The starting design was a 126-residue nanobody set against a bacterial NUDIX hydrolase. Every structure and binding effect described here was computed, and none was measured.

Target sequence: MKSYTVCYLIRDDKILMLYRNKKEVDINKGKWIGVGGKIELGESPHESVKREVTEETGYILNECILRGMLIFVYNGITEYIYVFTSEDFSGEIITCDEGDLKYIPKQEILDLNIWEGDKYFLKDIIDDKKEFFVYRMEYENDKLIDVKKEQ

Starting nanobody: DVQLVESGGGLVQAGGSLRLSCAASGFTVNNYTMYWGRQAPGKGREWVSGIVAGSDSTAYASSVKGRFTISRDNAKNTLYLQMNNLKPEDTALYYCVKREGVLLYSGFLSDSDLYWGQGTQVTVSS

Computed backbone of the complex, before any changes:
Amino acid sequence: MKSYTVCYLIRDDKILMLYRNKKEVDINKGKWIGVGGKIELGESPHESVKREVTEETGYILNECILRGMLIFVYNGITEYIYVFTSEDFSGEIITCDEGDLKYIPKQEILDLNIWEGDKYFLKDIIDDKKEFFVYRMEYENDKLIDVKKEQ
Amino acid sequence: DVQLVESGGGLVQAGGSLRLSCAASGFTVNNYTMYWGRQAPGKGREWVSGIVAGSDSTAYASSVKGRFTISRDNAKNTLYLQMNNLKPEDTALYYCVKREGVLLYSGFLSDSDLYWGQGTQVTVSS
Repeated sequence: MKSYTVCYLIRDDKILMLYRNKKEVDINKGKWIGVGGKIELGESPHESVKREVTEETGYILNECILRGMLIFVYNGITEYIYVFTSEDFSGEIITCDEGDLKYIPKQEILDLNIWEGDKYFLKDIIDDKKEFFVYRMEYENDKLIDVKKEQ
Repeated sequence: DVQLVESGGGLVQAGGSLRLSCAASGFTVNNYTMYWGRQAPGKGREWVSGIVAGSDSTAYASSVKGRFTISRDNAKNTLYLQMNNLKPEDTALYYCVKREGVLLYSGFLSDSDLYWGQGTQVTVSS
């Protein structure tokens, strides 16, 4: 069972999003997602998210906040995602091999081409709701068939 | 236990055709993004084609586009590569490749994110 991180970097009322457009074979192709990836052997989620943000953006997180978890069920396969935000990071943005990094105004986020399930927890982030969330999201292929806020 | 067993390679003359098969066990092929990769003598591994988890979305390296077709048969849990109009440059060991994890948030693709089969040899004579 695999675990992942995703981080939403927030600055000037905008969120850094990754438009996945550079790999020809990518389940995320044409979609906007947060920065993140697989938690490696021996890493904590905090260690993983700091590494992934630096690898994908060039930024160094001075802080990150664990906002919640996603229980992601894809065709009956369960994976867990730790969802972080950060408002305090430094450095210069780099070219990302997976796609284009762009700051998107918060009011435009939910209108982007994103996974439908992401709209639920992203609304909590945009509305600055501080309570730790747990969303269970079930997909059949690319179709969201069930969403439950479990916390 | 994840296993990928490639077959269908062989010796073929230029202009000919082969169909490679990858029998998968330990997972459901449709639930993972799958690839064909290859390694020519004295060269590094290169991707050839891929098919996205849960869809018919496919992509091809420019050197094989229009000649090769990736597909899967979910009932047989098997990945295929139909290779037409083969060229001597296509001579290589061909690998079935499974992506680790299903997931939308997988981040960068790295060697640790891929599981490679043992390969099947394709040799194209001029």

Residues are numbered sequentially along each chain, not by an antibody scheme. The nanobody's CDR3 made most of the contacts, laying V102, L103, L104 and Y105 against a largely hydrophobic surface that included target Y4, F72, Y74 and I81. Further along the loop, F108 rested on target E55, E56 and E98. CDR1 and CDR2 met the target around Y74–I77 and the E24–I27 loop.

Trial 1 was Y105→E/S112→W/D113→Y, all in CDR3. Y105 had packed against target V6, L70 and I81 and hydrogen-bonded to D118, S112 had grazed target K38 and E40, and D113 had formed a salt bridge with that lysine. With these mutations in place, the binder was predicted to underperform the starting design by a wide margin. No reliable pose emerged. Putting a carboxylate among hydrophobic residues and removing the salt bridge were both plausible costs.

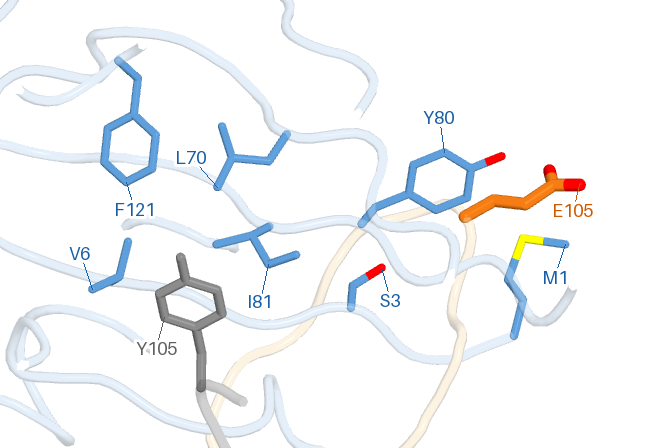
Y105→E overlaid on the earlier pose near target V6, L70 and I81, with the old side chain gray, the new one orange and target residues blue. These views use one predicted model apiece and draw its polar contacts as dashes; some don't hold up in repeat predictions, and the text doesn't count them.

Trial 2 made the single CDR3 mutation L104→N. The leucine had packed on target I27, F72 and W115, with a backbone hydrogen bond to N28. Versus the starting design, the variant was predicted to bind better, and it became the current lead. N104 kept that bond and added others to target R20 and the V25 backbone. Binder N30 and L103 gained hydrogen bonds to target N141 and E79, while Y105 traded target L70 and D118 for G37. The new polar contacts and resettled loop apparently outweighed the lost packing.

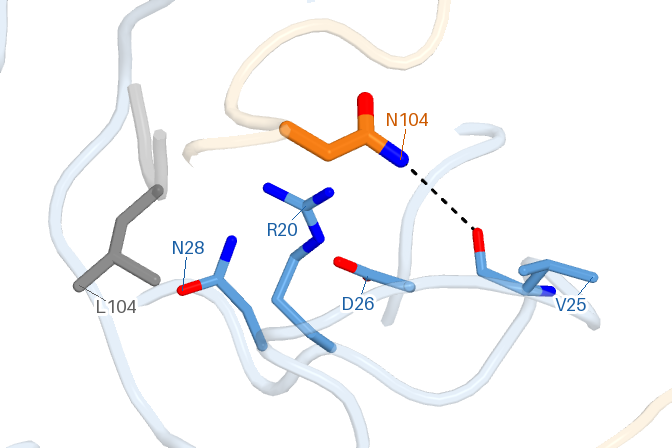
L104→N near target R20, V25 and N28, with the old binder overlaid on the new pose.

Trial 3 paired G54→A in CDR2 with Y105→G. G54 had only brushed target Y74 and N141, whereas Y105 lay on target V6, G36 and G37. When it came to this pair, predicted binding got much worse. A54 packed on target N141, but G105 held no lasting contact, and the bonds from binder N30 to target N141 and binder N104 to target R20 disappeared. Emptying the space at 105 seemed the likelier cause, though it was not tested alone.

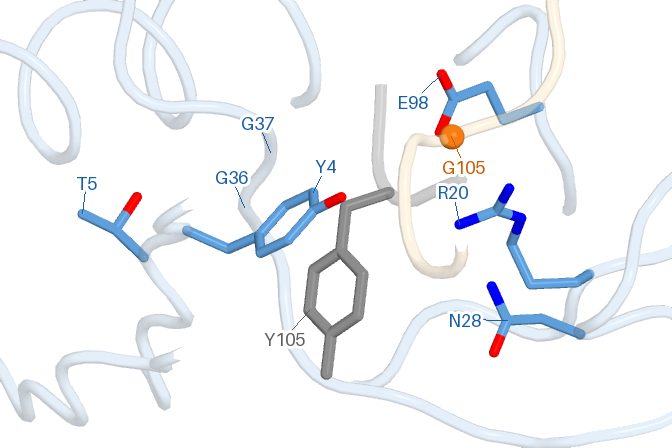
Y105→G beside target Y4, G36 and G37.

Trial 4 was Y32→E/G101→D. In CDR1, Y32 had rested on target I77, and in CDR3, G101 had lightly touched target K2, Y4 and E79. The variant's computed affinity came out far behind the current lead's, and the complex could not be placed with confidence. E32 may have been a poor partner for isoleucine, and D101 may have crowded the loop or repelled target E79.

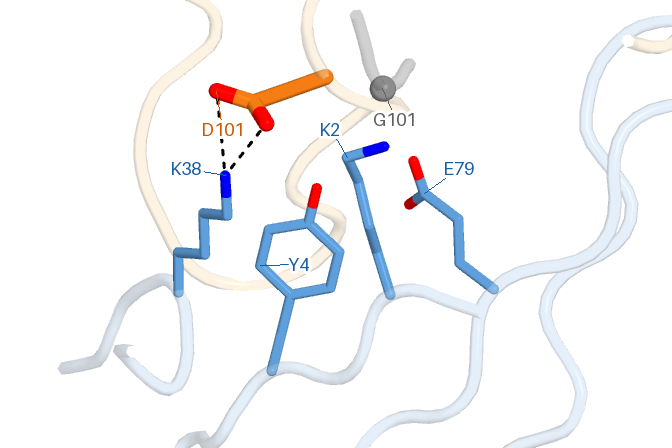
G101→D near target K2, Y4 and E79.

Trial 5 combined G50→Y/N104→D/Y105→W. G50, in CDR2, had skimmed target V25, N104 had hydrogen-bonded to target R20, V25 and N28, and Y105 had covered target V6, G36 and G37. With these installed, the nanobody was modelled as a far inferior binder, without a dependable pose. The larger rings may not have fitted, and aspartate lacked the amide's hydrogen-bond donor, but these effects could not be separated.

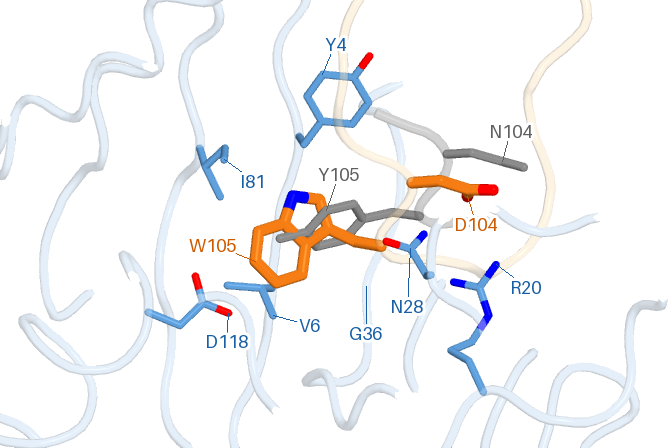
Y105→W and N104→D among target V6, R20, N28 and G36.

Trial 6 tested N104→Y, replacing the asparagine that bonded to target R20, V25 and N28. With tyrosine in place, the binder roughly matched the current lead in predicted binding, and the mutation was not kept. Y104 retained the backbone bond to target N28 and packed on I81, while binder L103 and Y105 lost packing on target Y4 and G37. New packing seemed to offset the losses, so this position did not strictly need a small side chain.

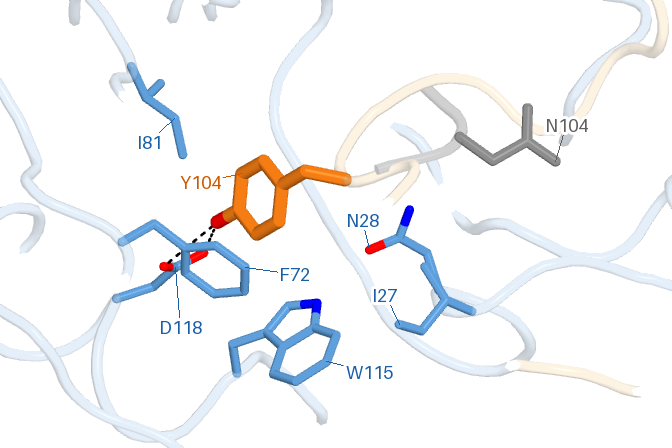
N104→Y near target N28, F72 and I81, with the old binder overlaid on the new pose.

Trial 7 was Y35→G, removing a CDR1 ring that lay against target V25. Versus the current lead, the variant was predicted to bind about equally well, and it was not carried forward. G35 made no persistent contact, which suggested that the tyrosine's packing on this target loop contributed little.

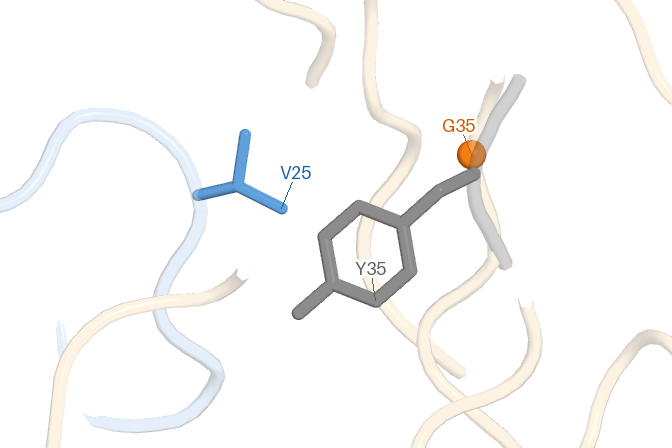
Y35→G next to target V25.

Trial 8 introduced Y105→I/F108→R. Y105 had sat on target V6, G36 and G37, and F108 on target E55. With this pair, predicted binding got better, and the variant became the current lead. I105 packed on target Y4, G36, G37 and I81, and its backbone bonded to R20. R108 formed a salt bridge with target E55, despite the like charge of R51 nearby. A compact hydrophobe plausibly suited the strand surface, and a cation the acidic helix, although the trial did not divide the credit.

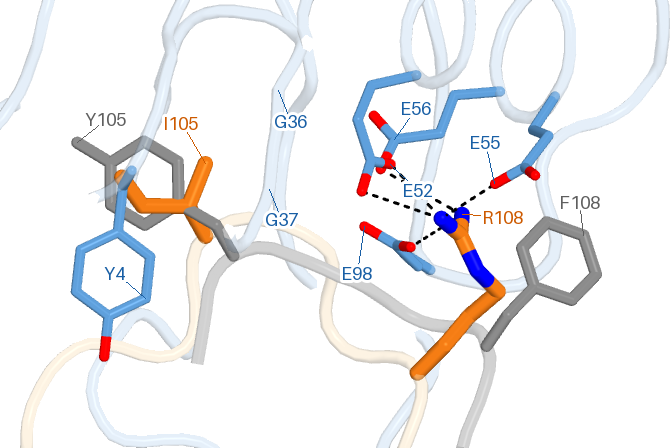
Y105→I and F108→R with target Y4, G36, G37, E52 and E55.

Trial 9 was Y32→Q/Y35→F/N104→S. The two tyrosines had packed on target I77 and V25 respectively, and the N104 backbone had bonded to target R20 and N28. The variant's modelled affinity came out behind that of the current lead. F35 preserved the packing and S104 the backbone bonds, but Q32 hardly reached target I77. Losing the ring at 32 was therefore the most visible explanation, though an unconfirmed one.

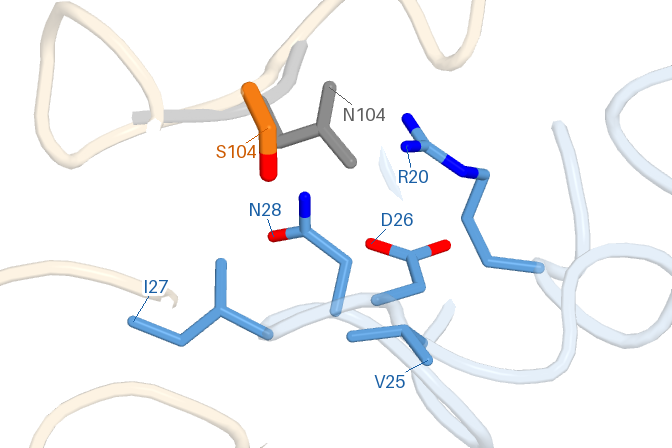
N104→S near target R20, V25 and N28.

Trial 10 made E100→A/V102→T/D113→N in CDR3. E100 had just touched target K2, and D113 had paired with target K38. V102 had packed on target Y74, I77 and E79, also bonding to E79 through its backbone. With these installed, the design was predicted to be a much poorer binder, and no trustworthy pose was found. Removing acids near the lysines could have hurt, as could placing a hydroxyl in a mostly nonpolar contact.

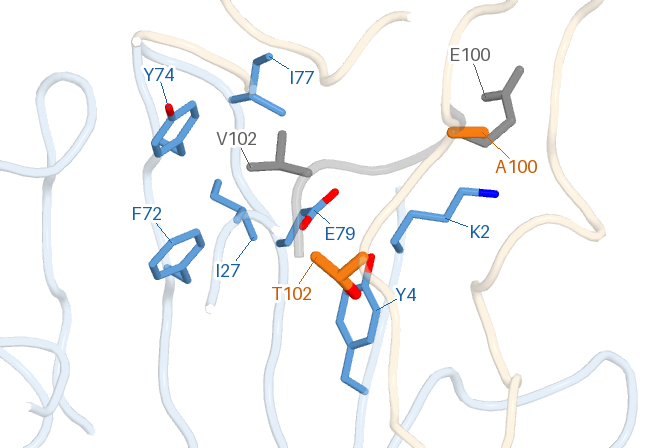
V102→T and E100→A overlaid on the earlier pose near target K2, Y74, I77 and E79.

Trial 11 was G50→N/E100→S/R108→W. G50 and E100 had made only glancing contact with target V25 and K2, while R108 had formed its salt bridge with target E55. With these in place, the binder was computed to fall far short of the current lead. Its pose was too uncertain to read contacts from. Tryptophan could not have replaced the charge pairing, though the other mutations may also have contributed.

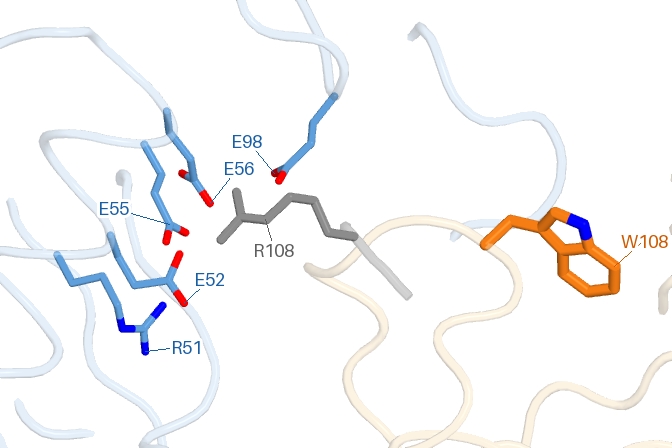
R108→W overlaid on the earlier pose near target R51, E52, E55 and E56.

Trial 12 spanned all three CDRs with N31→M/G54→D/S112→R. N31 had hydrogen-bonded to target N75 and packed on N75 and I77, G54 had lain at the edge of target Y74 and N141, and S112 had bonded to target K38. Versus the current lead, the variant was predicted to bind far worse, and it found no convincing pose. Methionine gave up the amide's hydrogen bonding, D54 may have lacked room, and R112 may have repelled the lysine.

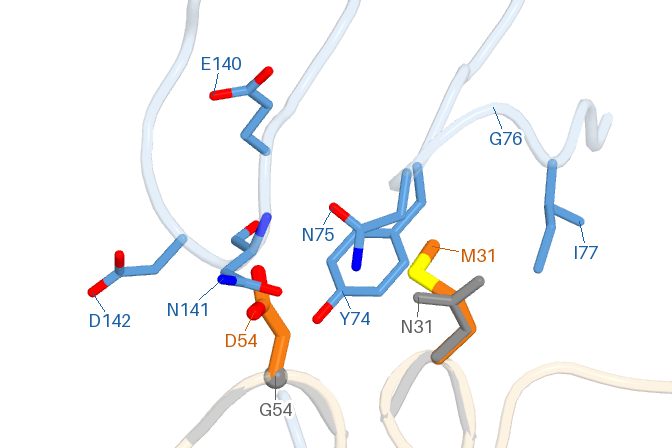
N31→M and G54→D overlaid on the earlier pose near target Y74, N75, I77 and N141.

Trial 13 tested R108→I alone, replacing the arginine that sat near target R51 and paired with E55. Here, predicted binding got worse. I108 escaped the like-charge contact but lost the salt bridge, leaving a backbone hydrogen bond to target E98. This suggested that attraction to the glutamates was worth more than any repulsion from target R51.

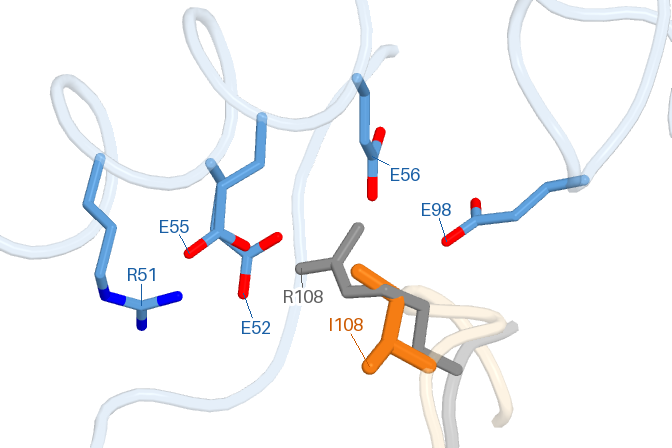
R108→I facing target R51, E55 and E98.

Trial 14 was N30→D/N31→L/V102→A. The CDR1 asparagines had hydrogen-bonded to target N141 and N75 respectively, and V102 had nestled against target Y74, I77 and E79. Set against the current lead, the variant's computed affinity came out far behind, with no well-defined pose. Disrupted hydrogen bonding in CDR1 and a gap left by alanine were both reasonable suspects.

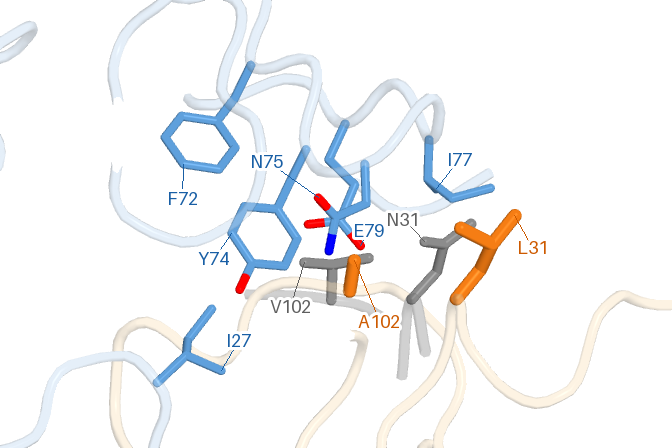
V102→A and N31→L near target Y74, N75, I77 and E79.

Trial 15 brought R99→E/V102→I/S112→D into CDR3. R99 had made no stable target contact, V102 had packed on target Y74, I77 and E79, and S112 had bonded to target K38. With these installed, the design was predicted to be a superior binder and became the current lead. I102 kept valine's contacts, E99 stayed clear of the target, and D112 only grazed target K38. Elsewhere, binder E100 gained packing and a salt bridge with target K2, and the G107 backbone bonded to target K23. Fuller packing or a more negative loop near the lysines may have helped, but no mutation was isolated.

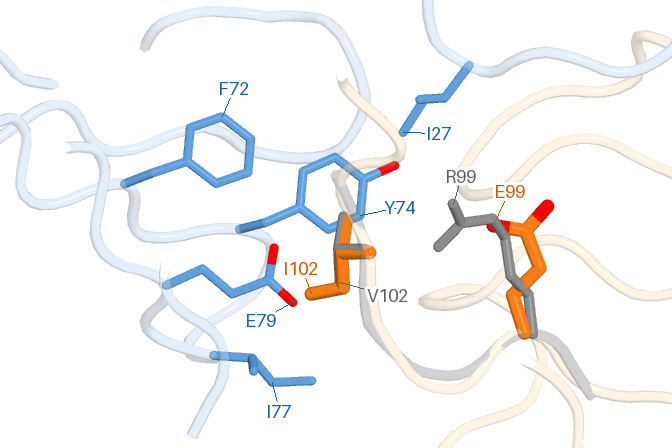
V102→I and R99→E, with target Y74, I77 and E79.

Trial 16 was G54→T/L103→I/I105→N. G54 had faintly touched target Y74 and N141. L103 had packed on target Y4, F72 and I81, with backbone bonds to Y4 and E79, and I105 had covered target Y4, G36, G37 and I81. With these in place, the binder was predicted to underperform the current lead badly. I103 preserved leucine's contacts, but N105 retained only target G37. T54 engaged target Y74 and N141, while binder A53 and N30 lost their hold on those same residues. Both thinner packing at 105 and crowding at 54 probably mattered.

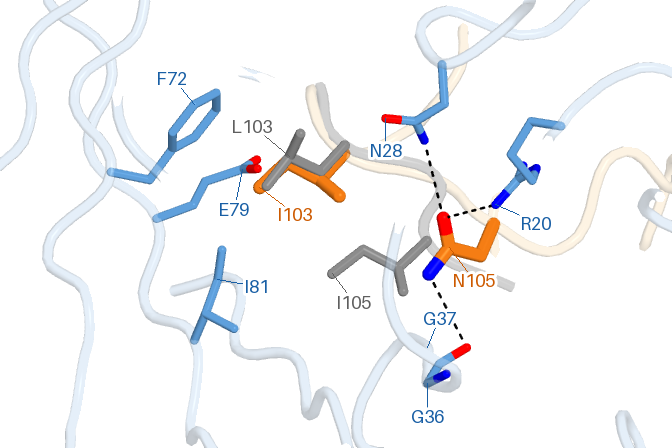
I105→N and L103→I among target G36, G37, F72 and I81.

Trial 17 tested I105→T alone. The isoleucine had packed on target Y4, G36, G37 and I81, with a backbone bond to R20. Versus the current lead, the variant was predicted to bind worse. T105 moved to target D26 and I27, hydrogen-bonding to D26. Binder R108 lost salt bridges with target E52 and E55, and binder D113 drew near the like-charged target E40. The smaller, polar side chain apparently failed to anchor this stretch of CDR3.

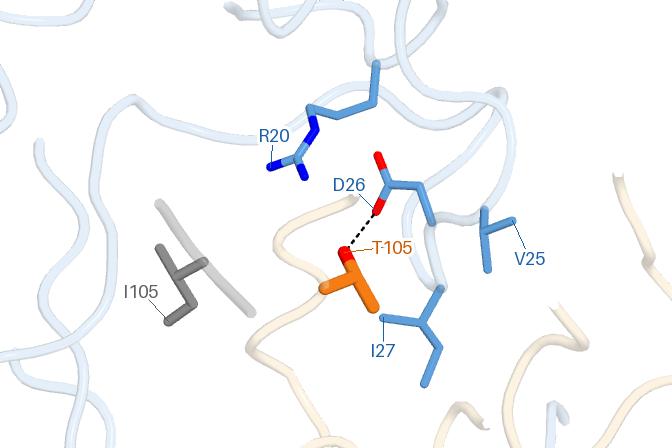
I105→T near target R20, D26 and I27, with the old binder overlaid on the new pose.

The best design overall came from trial 15 and carried R99→E/V102→I/L104→N/Y105→I/F108→R/S112→D. It was predicted to bind far better than the start, with a confidently modelled interface.

Final nanobody: DVQLVESGGGLVQAGGSLRLSCAASGFTVNNYTMYWGRQAPGKGREWVSGIVAGSDSTAYASSVKGRFTISRDNAKNTLYLQMNNLKPEDTALYYCVKEEGILNISGRLSDDDLYWGQGTQVTVSS

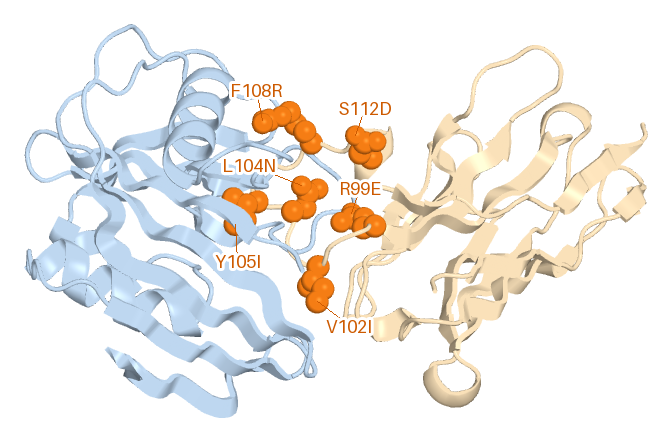
The whole final complex, with the target pale blue, the binder pale orange and side chains that differ from the start as orange spheres.

For this target, the predictions favored a CDR3 with aliphatic side chains at 102, 103 and 105 against target Y4, F72, Y74, I77 and I81, secured by backbone bonds to Y4, R20 and E79. Isoleucine suited binder position 105, where threonine fell behind and glycine, asparagine, glutamate and tryptophan appeared only in much poorer combinations. At 104, asparagine or tyrosine was preferred to leucine. At 108, arginine was favored over isoleucine, and in the final model it reached target E52, E55, E56 and E98.

On weaker evidence from combined mutations, the predictions favored keeping binder E100 and D113 opposite target K2 and K38, the N30 and N31 amides by target N141 and N75, and the Y32 ring on target I77. Binder Y35 appeared dispensable. The changes to avoid were those that shrank the hydrophobic anchors or made them polar, removed charge pairs, or added side chains at binder G50, G54 or G101.